# Fitting a helical minibinder to a cyclic nucleotide-binding domain

How can a small protein cover a long, oily surface without stranding the charged groups scattered through it? That is the problem posed by this site on a cyclic nucleotide-binding domain-containing protein from an Acidimicrobiia bacterium, where leucines, valines and aromatic rings mingle with lysines, arginines and a glutamate.

Target: MPTGDLTHIDHPLLEGLSEEHMRMIAGCAWGDRFEEGEYLFREGEIADRAYLISAGRLALELDGGQRGVIRISTIGAKEVAGFSWIFPPHRWGENGRVVEPVEATVLDGEALRKLKSADHSFGYELLKRFAVVMVTRLQSTRLQLLDVYGDHS

Starting binder: MSILKIYLKYYSFYLRMAEELIDELYEFKDDDDDDDDDDEIIAPAIKTSKEAKDLYKFIVDNQ

Here is the predicted structure of the unmutated complex.
């Protein structure tokens, strides 16, 4: 359970936030380190967190049933894991398994939801930043889907 | 479940998240601002979400 001063966090998601908004984030966040083989989250579990990755590598995986675990991508430094905290039912849609030790700033999703509801200026800034990340993820997922679909023709 | 259906399920998960995120973003933007700076973020997100939805429907209709 690490504790740290988040005013030193250098992650693209937080870049350009006002001092007031940065303090609000700091109140909802902590630094943490995760070792190879750990799961940050598993498909279907309650999603109350976002992870701002500073170092390491996280594999995003799906349960393929008879096919076993399917690795769909990896994400690393300067990237974000966790969007399901924003809207119900707050459940993960994939596994996040550490494949190289991860250092991350962890955001408390429940606390963030309360803040964005109480302060719409903060909520707007926060959601705009997550929207950029989501669009990027959707584009990469589209490319994977097209690749798989093309193999069926 | 075929590999295509696994990826399609995963894609639909992200598509739903994107649509909900855009909807919630509008709830917080209800100020009187014709803020063109946000058109560089919100409008592209809407376009990307729509294109993603169109692809999803195309694949579902043709599998």
């Amino acid at each position: 359970m690490p504790t740290g001063d988040l005013t030193h966090i250098d992650h693209p998601l937080l870049e350009g936030l006002s001092e007031e908004h940065m303090r609000m984030i700091a109140g909802c966040a902590w630094g943490d380190r995760f070792e190879e083989g750990e799961y940050l989250f598993r498909e279907g579990e309650i999603a109350d967190r976002a992870y701002l990755i500073s170092a390491g590598r996280l594999a995003l995986e799906l349960d393929g049933g008879q096919r076993g675990v399917i690795r769909i991508s990896t994400i690393g430094a300067k990237e974000v894991a966790g969007f399901s905290w924003i809207f119900p039912p707050h459940r993960w849609g994939e596994n996040g398994r550490v494949v190289e030790p991860v250092e991350a700033t962890v955001l408390d999703g429940e606390a963030l939801r309360k803040l964005k509801s109480a302060d719409h200026s903060f909520g707007y800034e926060l959601l705009k930043r997550f929207a950029v990340v989501m669009v990027t993820r959707l584009q990469s997922t589209r490319l994977q889907l097209l690749d798989v679909y093309g193999d069926h023709s | 479940m075929s590999i295509l259906k696994i990826y399609l399920k995963y894609y639909s998960f992200y598509l739903r998240m994107a649509e909900e995120l855009i909807d919630e973003l509008y709830e917080f933007k209800d100020d009187d601002d014709d803020d063109d700076d946000d058109d560089e973020i919100i409008a592209p997100a809407i376009k990307t979400s729509k294109e993603a939805k169109d692809l999803y429907k195309f694949i579902v209709d043709n599998q």

All structures and outcomes here come from computation, not from measurement.

The binder has two helices. Each candidate is compared with the current lead, initially the starting design. Residues named below belong to the binder if numbered under 60, and otherwise to the target.

## Candidate 1

Problem: What do L25V in helix 1 and A45G in helix 2 do?

Solution: The candidate ranks far worse, with no reliable placement on the target. In the lead, Leu25 rests against target Tyr124, Leu127 and Lys128, while Ala45 only grazes Val135. Valine has less reach, and both new residues favor helices less, so either could be responsible.

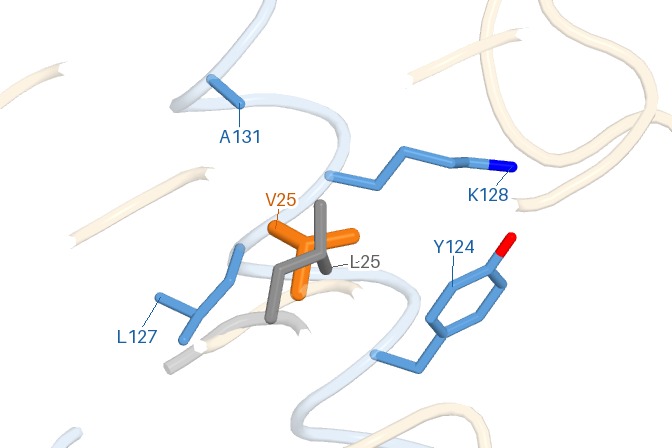
L25V beside target Tyr124, Leu127 and Lys128, with the old side chain gray, the new one orange and target residues blue. Here and below, any dashes link polar atoms that lie close in one sampled model; some don't hold up in repeat predictions, and the text doesn't count them.

## Candidate 2

Problem: How do Y10H and E20K, both in helix 1, affect the design?

Solution: They are predicted to strengthen binding, and this becomes the current lead. His10 keeps tyrosine's contacts with target Leu62 and Ile72, loses Thr141, and hydrogen-bonds to Glu94. Lys20 stays against Phe87 and bonds to the Pro88 backbone, a role Arg16 gives up. Either new hydrogen bond may contribute.

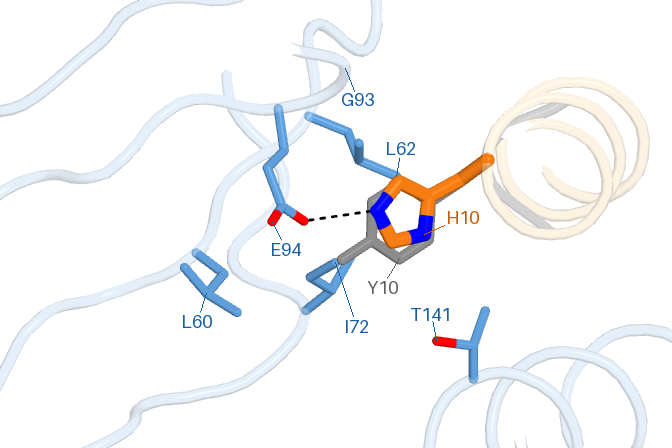
Y10H among target Leu62, Ile72, Glu94 and Thr141.

## Candidate 3

Problem: What follows from pairing L21T with A45G?

Solution: The predicted effect is strongly negative. Thr21 retains target Leu127, Ala131 and Met134 but loses leucine's contacts with Phe87 and Phe130. A polar, branched side chain may suit this oily patch poorly, though Gly45, shared with candidate 1, could instead be loosening helix 2.

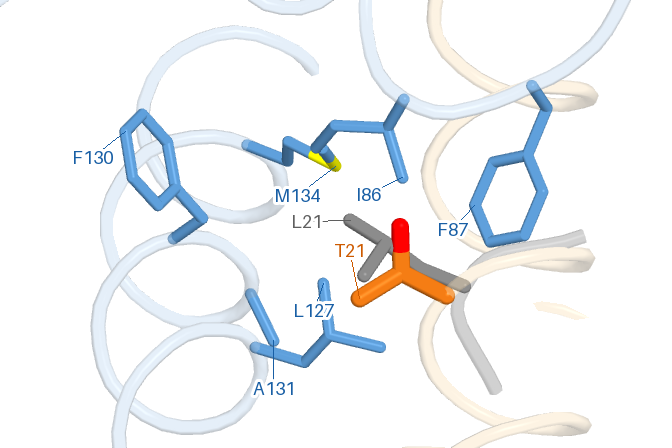
L21T near target Phe87, Leu127, Phe130 and Met134.

## Candidate 4

Problem: How does the binder respond to M1V, Y7K, L25K and D35P?

Solution: It ranks far worse, and its position on the target is uncertain. Tyr7 had covered target Ile70, Ile72, Gln144 and Val148. Lysines at 7 and 25 would bring charge to largely nonpolar surfaces, and proline may disrupt helix 2, but the causes cannot be separated.

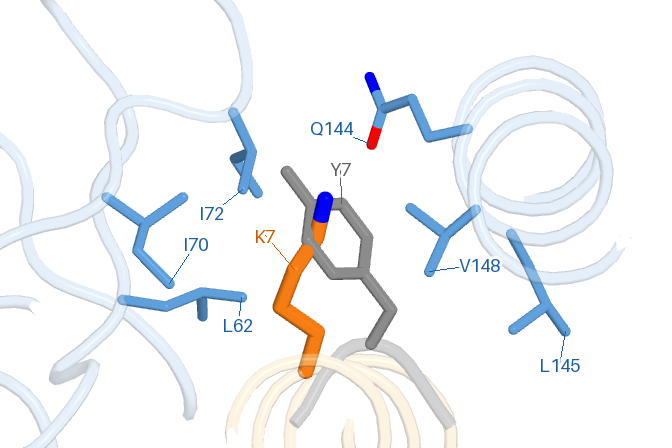
Y7K overlaid on the lead's pose, near target Ile70, Ile72, Gln144 and Val148.

## Candidate 5

Problem: What happens with F13L, E24K, L25Q and F28Y along helix 1?

Solution: The candidate is predicted to bind more weakly. Glu24's salt bridge to target Lys116 gives way to neighboring positive charges, and Gln25 keeps only Leu127. These changes plausibly outweigh Tyr28's new hydrogen bond to Lys116 and Leu13's added contact with Glu94.

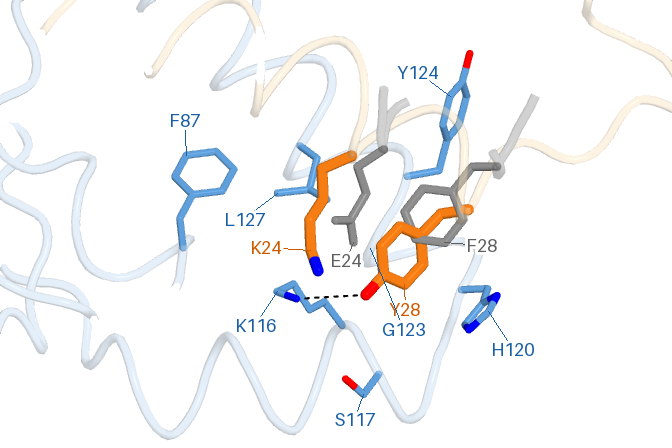
F28Y and E24K near target Lys116, His120, Tyr124 and Leu127.

## Candidate 6

Problem: Do I6F and L21M change the ranking?

Solution: It stays about level, so the lead is kept. Flexible, nonpolar Met21 reaches the same target residues as leucine. Phe6 exchanges Leu62 for Arg67 while keeping Gly64 and Ile70. Both positions appear to accept another hydrophobic shape.

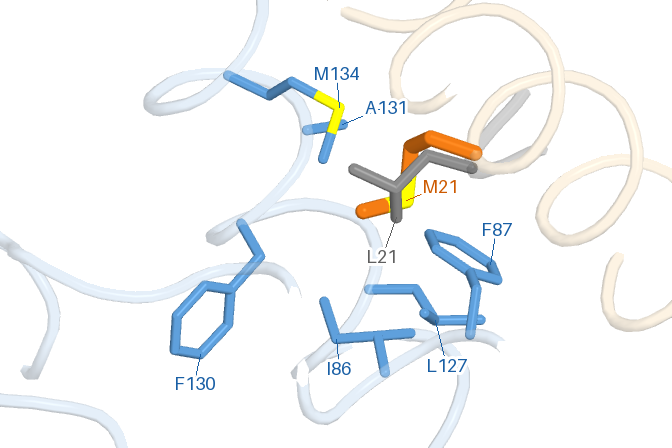
L21M among target Phe87, Leu127, Phe130 and Met134.

## Candidate 7

Problem: How do L4Y, F13Y, D32S and L55M fare together?

Solution: They are predicted to weaken binding, even though Tyr13 adds hydrogen bonds to target Ser84 and the Gly93 backbone. Tyr4 keeps leucine's partners, Ser32 makes no lasting contact, and Met55 loses Arg142. New hydrogen bonds may not repay the cost of removing water from polar groups.

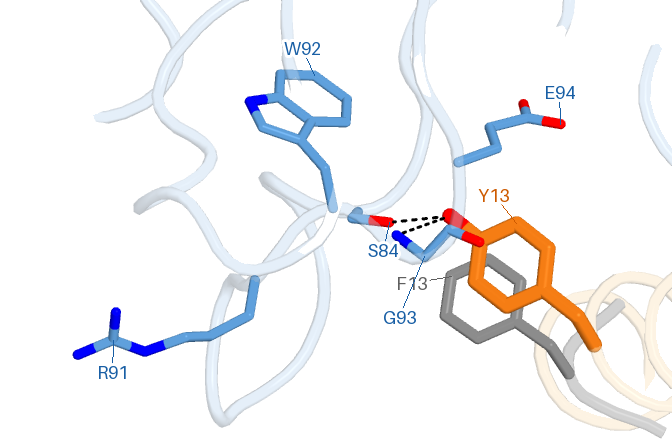
F13Y beside target Ser84, Gly93 and Glu94.

## Candidate 8

Problem: What is the effect of L8F, F13H, D38A and L55V?

Solution: The candidate ranks worse. Ala38 gives up aspartate's hydrogen bond to target Tyr124 and salt bridge to Lys128. His13 gains a bond to Ser84, while Phe8 and Val55 keep their predecessors' partners. Each replacement of Phe13 so far accompanies a decline, but none comes alone.

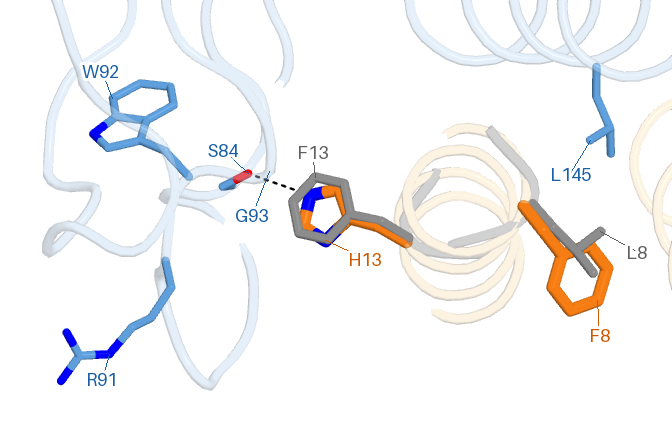
F13H and L8F with target Ser84, Gly93 and Leu145.

## Candidate 9

Problem: Where do L4T, Y11K, I41S and F58W leave the design?

Solution: It ranks far worse, without a dependable bound arrangement. Tyr11 had lain across target Leu138, Thr141, Arg142 and Leu145, where lysine would put like charge near the arginine. Thr4 and Ser41 also remove hydrophobic surface, so the damage may be shared.

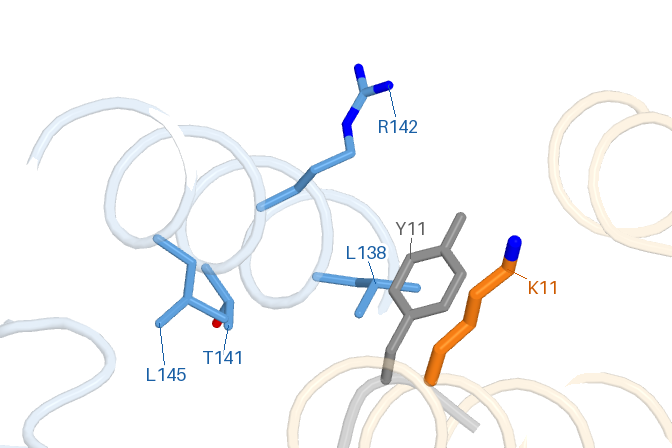
Y11K near target Leu138, Thr141, Arg142 and Leu145.

## Candidate 10

Problem: What do Y14F and I59V, one in each helix, do?

Solution: Predicted binding is essentially unchanged, and the lead stays. Phe14 loses the hydroxyl's hydrogen bonds to target Glu94 and Arg137, but its ring keeps the same neighbors. Val59 still meets Leu145 and Tyr149. Here the ring seems to matter more than its hydroxyl.

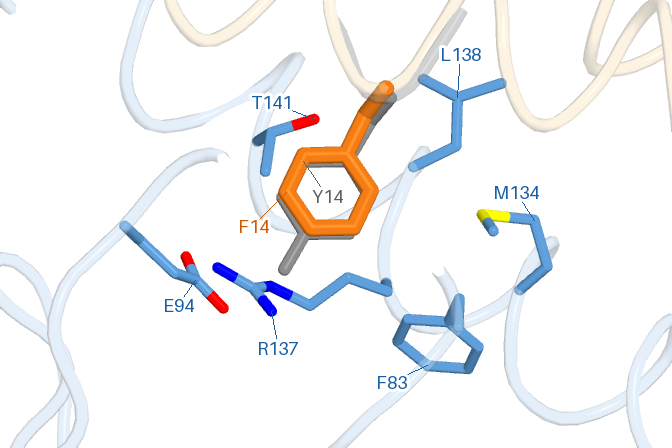
Y14F among target Phe83, Glu94, Met134 and Arg137.

## Candidate 11

Problem: How do L4A and D38Y compare with the lead?

Solution: The predicted effect is neutral, and neither is kept. Ala4 holds target Tyr149 but loses Val148. Tyr38 has no lasting contact, and neighboring Asp37 takes over the hydrogen bond to Tyr124. Losing Asp38 alone therefore seems an incomplete explanation for candidate 8.

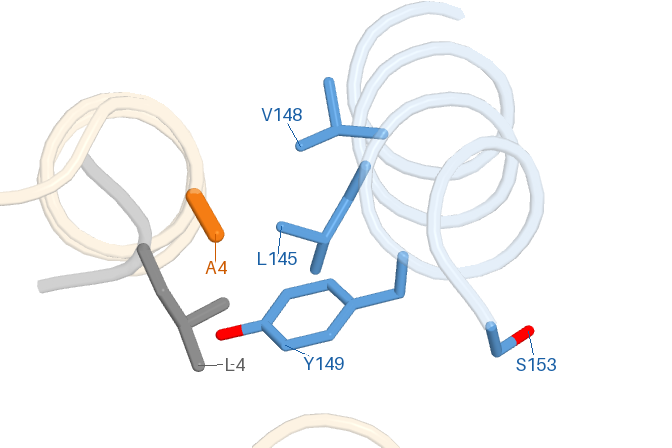
L4A near target Val148 and Tyr149.

## Candidate 12

Problem: What comes of Y7I with F28Y?

Solution: The candidate ranks about the same and is set aside. Ile7 trades tyrosine's contacts for target Leu145, suggesting that this position can manage without a ring. Tyr28 retains phenylalanine's neighbors and adds a hydrogen bond to the Lys116 backbone, with no net gain for the pair.

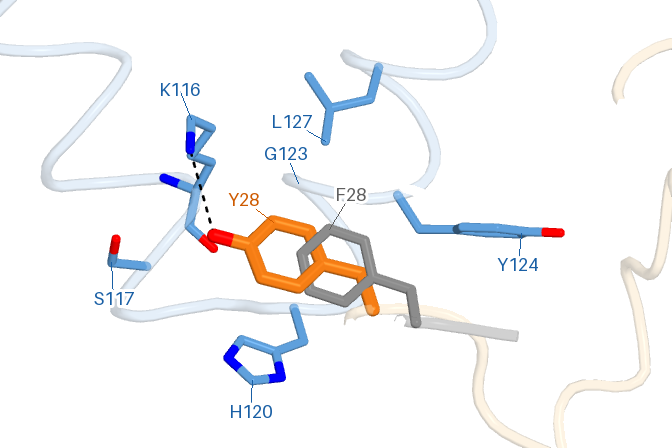
F28Y beside target Lys116, His120, Gly123, Tyr124 and Leu127.

## Candidate 13

Problem: What happens with L21A, E24Y, F28Y and K29M, around the end of helix 1?

Solution: This candidate is predicted to bind more tightly and becomes the current lead. Tyr24 gives up the salt bridge but spreads across target Phe87, Lys116, Gly123 and Leu127. Ala21 loses Leu127 and Phe130, Tyr28 keeps only His120, and Met29 just brushes Tyr124. The smaller residue at 21 may make room for the ring at 24, although no substitution is isolated.

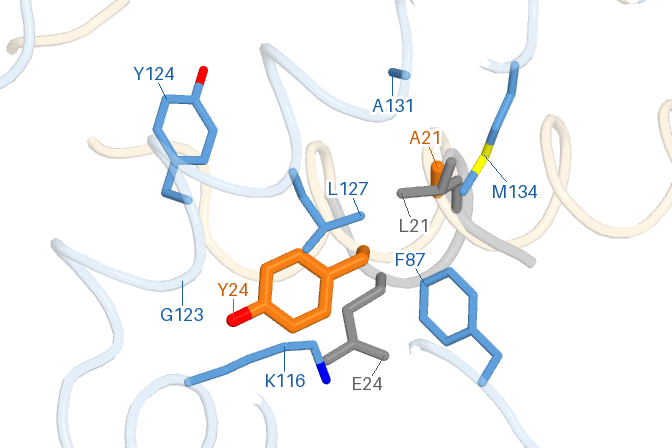
L21A and E24Y near target Phe87, Lys116, Leu127 and Met134.

## Candidate 14

Problem: How does this lead respond to L8W and Y14F?

Solution: It ranks far worse. Trp8 meets only target Leu145, as leucine did, and Phe14 loses the hydrogen bond to Glu94. Further along, Met17 and Ala21 lose contacts. Since Y14F was tolerated earlier, bulky tryptophan shifting the helix is a reasonable suspicion, though the hydroxyl may matter more in this lead.

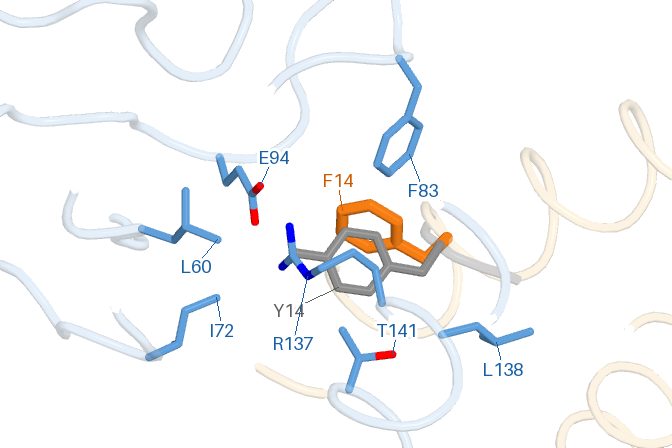
Y14F among target Phe83, Glu94, Arg137 and Leu138.

## Candidate 15

Problem: What do L8V, M29R, D38E and L55F change?

Solution: The ranking hardly moves, so the lead stands. Val8 still touches target Leu145, and Phe55 keeps Arg142, Leu145 and Leu146. Glu38 drops aspartate's interactions, but Asp37 and Arg29 engage Tyr124, perhaps compensating.

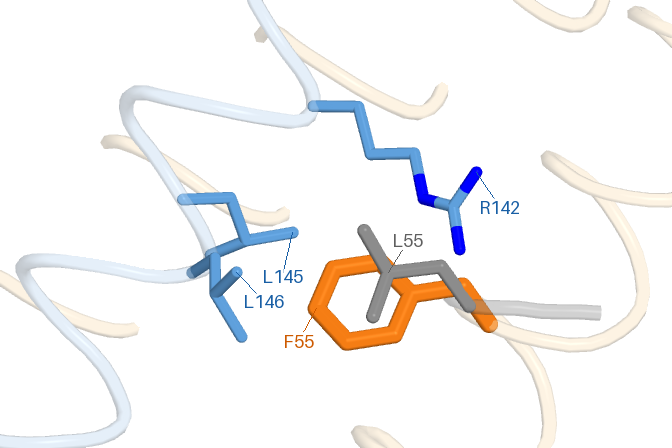
L55F against target Arg142, Leu145 and Leu146.

## Candidate 16

Problem: How do E51D and F58M in helix 2 fare?

Solution: They leave predicted binding about where it was and are not carried forward. Either acid at 51 only skims target Arg142. Met58 lies against Tyr149 as phenylalanine did, so this contact apparently needs no binder ring.

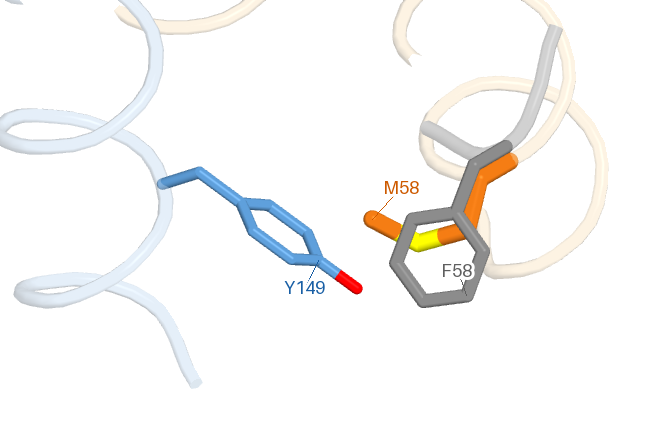
F58M beside target Tyr149.

## Candidate 17

Problem: What does A18L, midway along helix 1, do?

Solution: The predicted effect is positive, making this the current lead. Alanine scarcely reached target Met134, Val135 and Leu138, whereas leucine sits against Met134 and Val135, probably filling spare hydrophobic space. Tyr14 also regains its hydrogen bond to Arg137, while Ala21 loses Phe87 and Ala131. This time the gain traces to a single substitution.

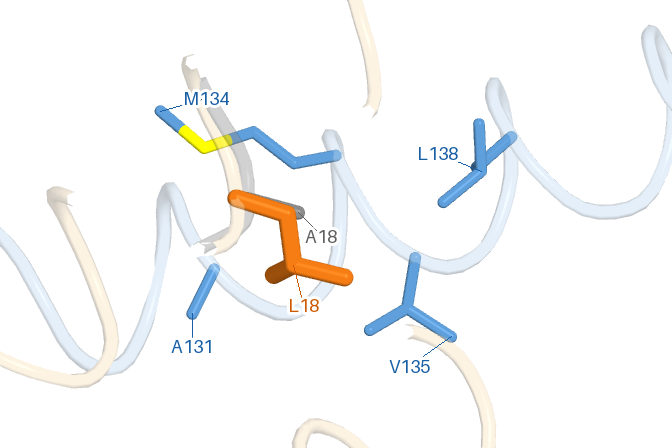
A18L near target Met134, Val135 and Leu138.

## What this target wants

Candidate 17 is the best design overall and ranks far better than the start. It carries Y10H, A18L, E20K, L21A, E24Y, F28Y and K29M, and its interface is modelled with confidence.

Final binder: MSILKIYLKHYSFYLRMLEKAIDYLYEYMDDDDDDDDDDEIIAPAIKTSKEAKDLYKFIVDNQ

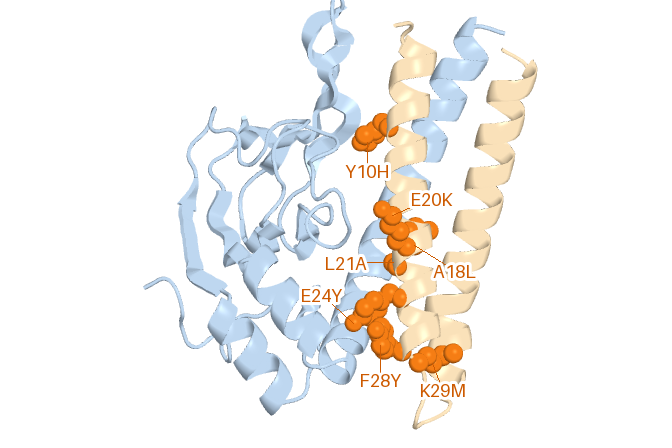
The final complex, with the target pale blue, the binder pale orange and side chains that differ from the start as orange spheres.

The predictions favor a mostly nonpolar face along helix 1. Tyr11, Tyr14, Met17 and Leu18 cover the center, from target Phe83 and Phe87 to Leu145. A hydrophobic residue at 7 anchors one end, while Tyr24, paired with small Ala21, and Leu25 cover the region around target Leu127. In helix 2, nonpolar residues at 55, 58 and 59 cover target Leu145, Leu146 and Tyr149, with some freedom of shape.

Polar groups appear most useful where a partner awaits: His10 at target Glu94, Lys20 at the Pro88 backbone, and an aspartate at 37 or 38 near Tyr124 and Lys128. Extra hydrogen bonds do not guarantee a better ranking, and position 13 is best left as phenylalanine on present evidence.

The predictions disfavor candidates with lysine at 7, 11, 24 or 25, valine or glutamine at 25, threonine at 21, large rings at 8, or glycine or proline within helix 2. These warnings all come from combined substitutions, so each remains tentative. The clearest single lesson is to extend a small side chain into a nearby hydrophobic gap, as leucine does at 18.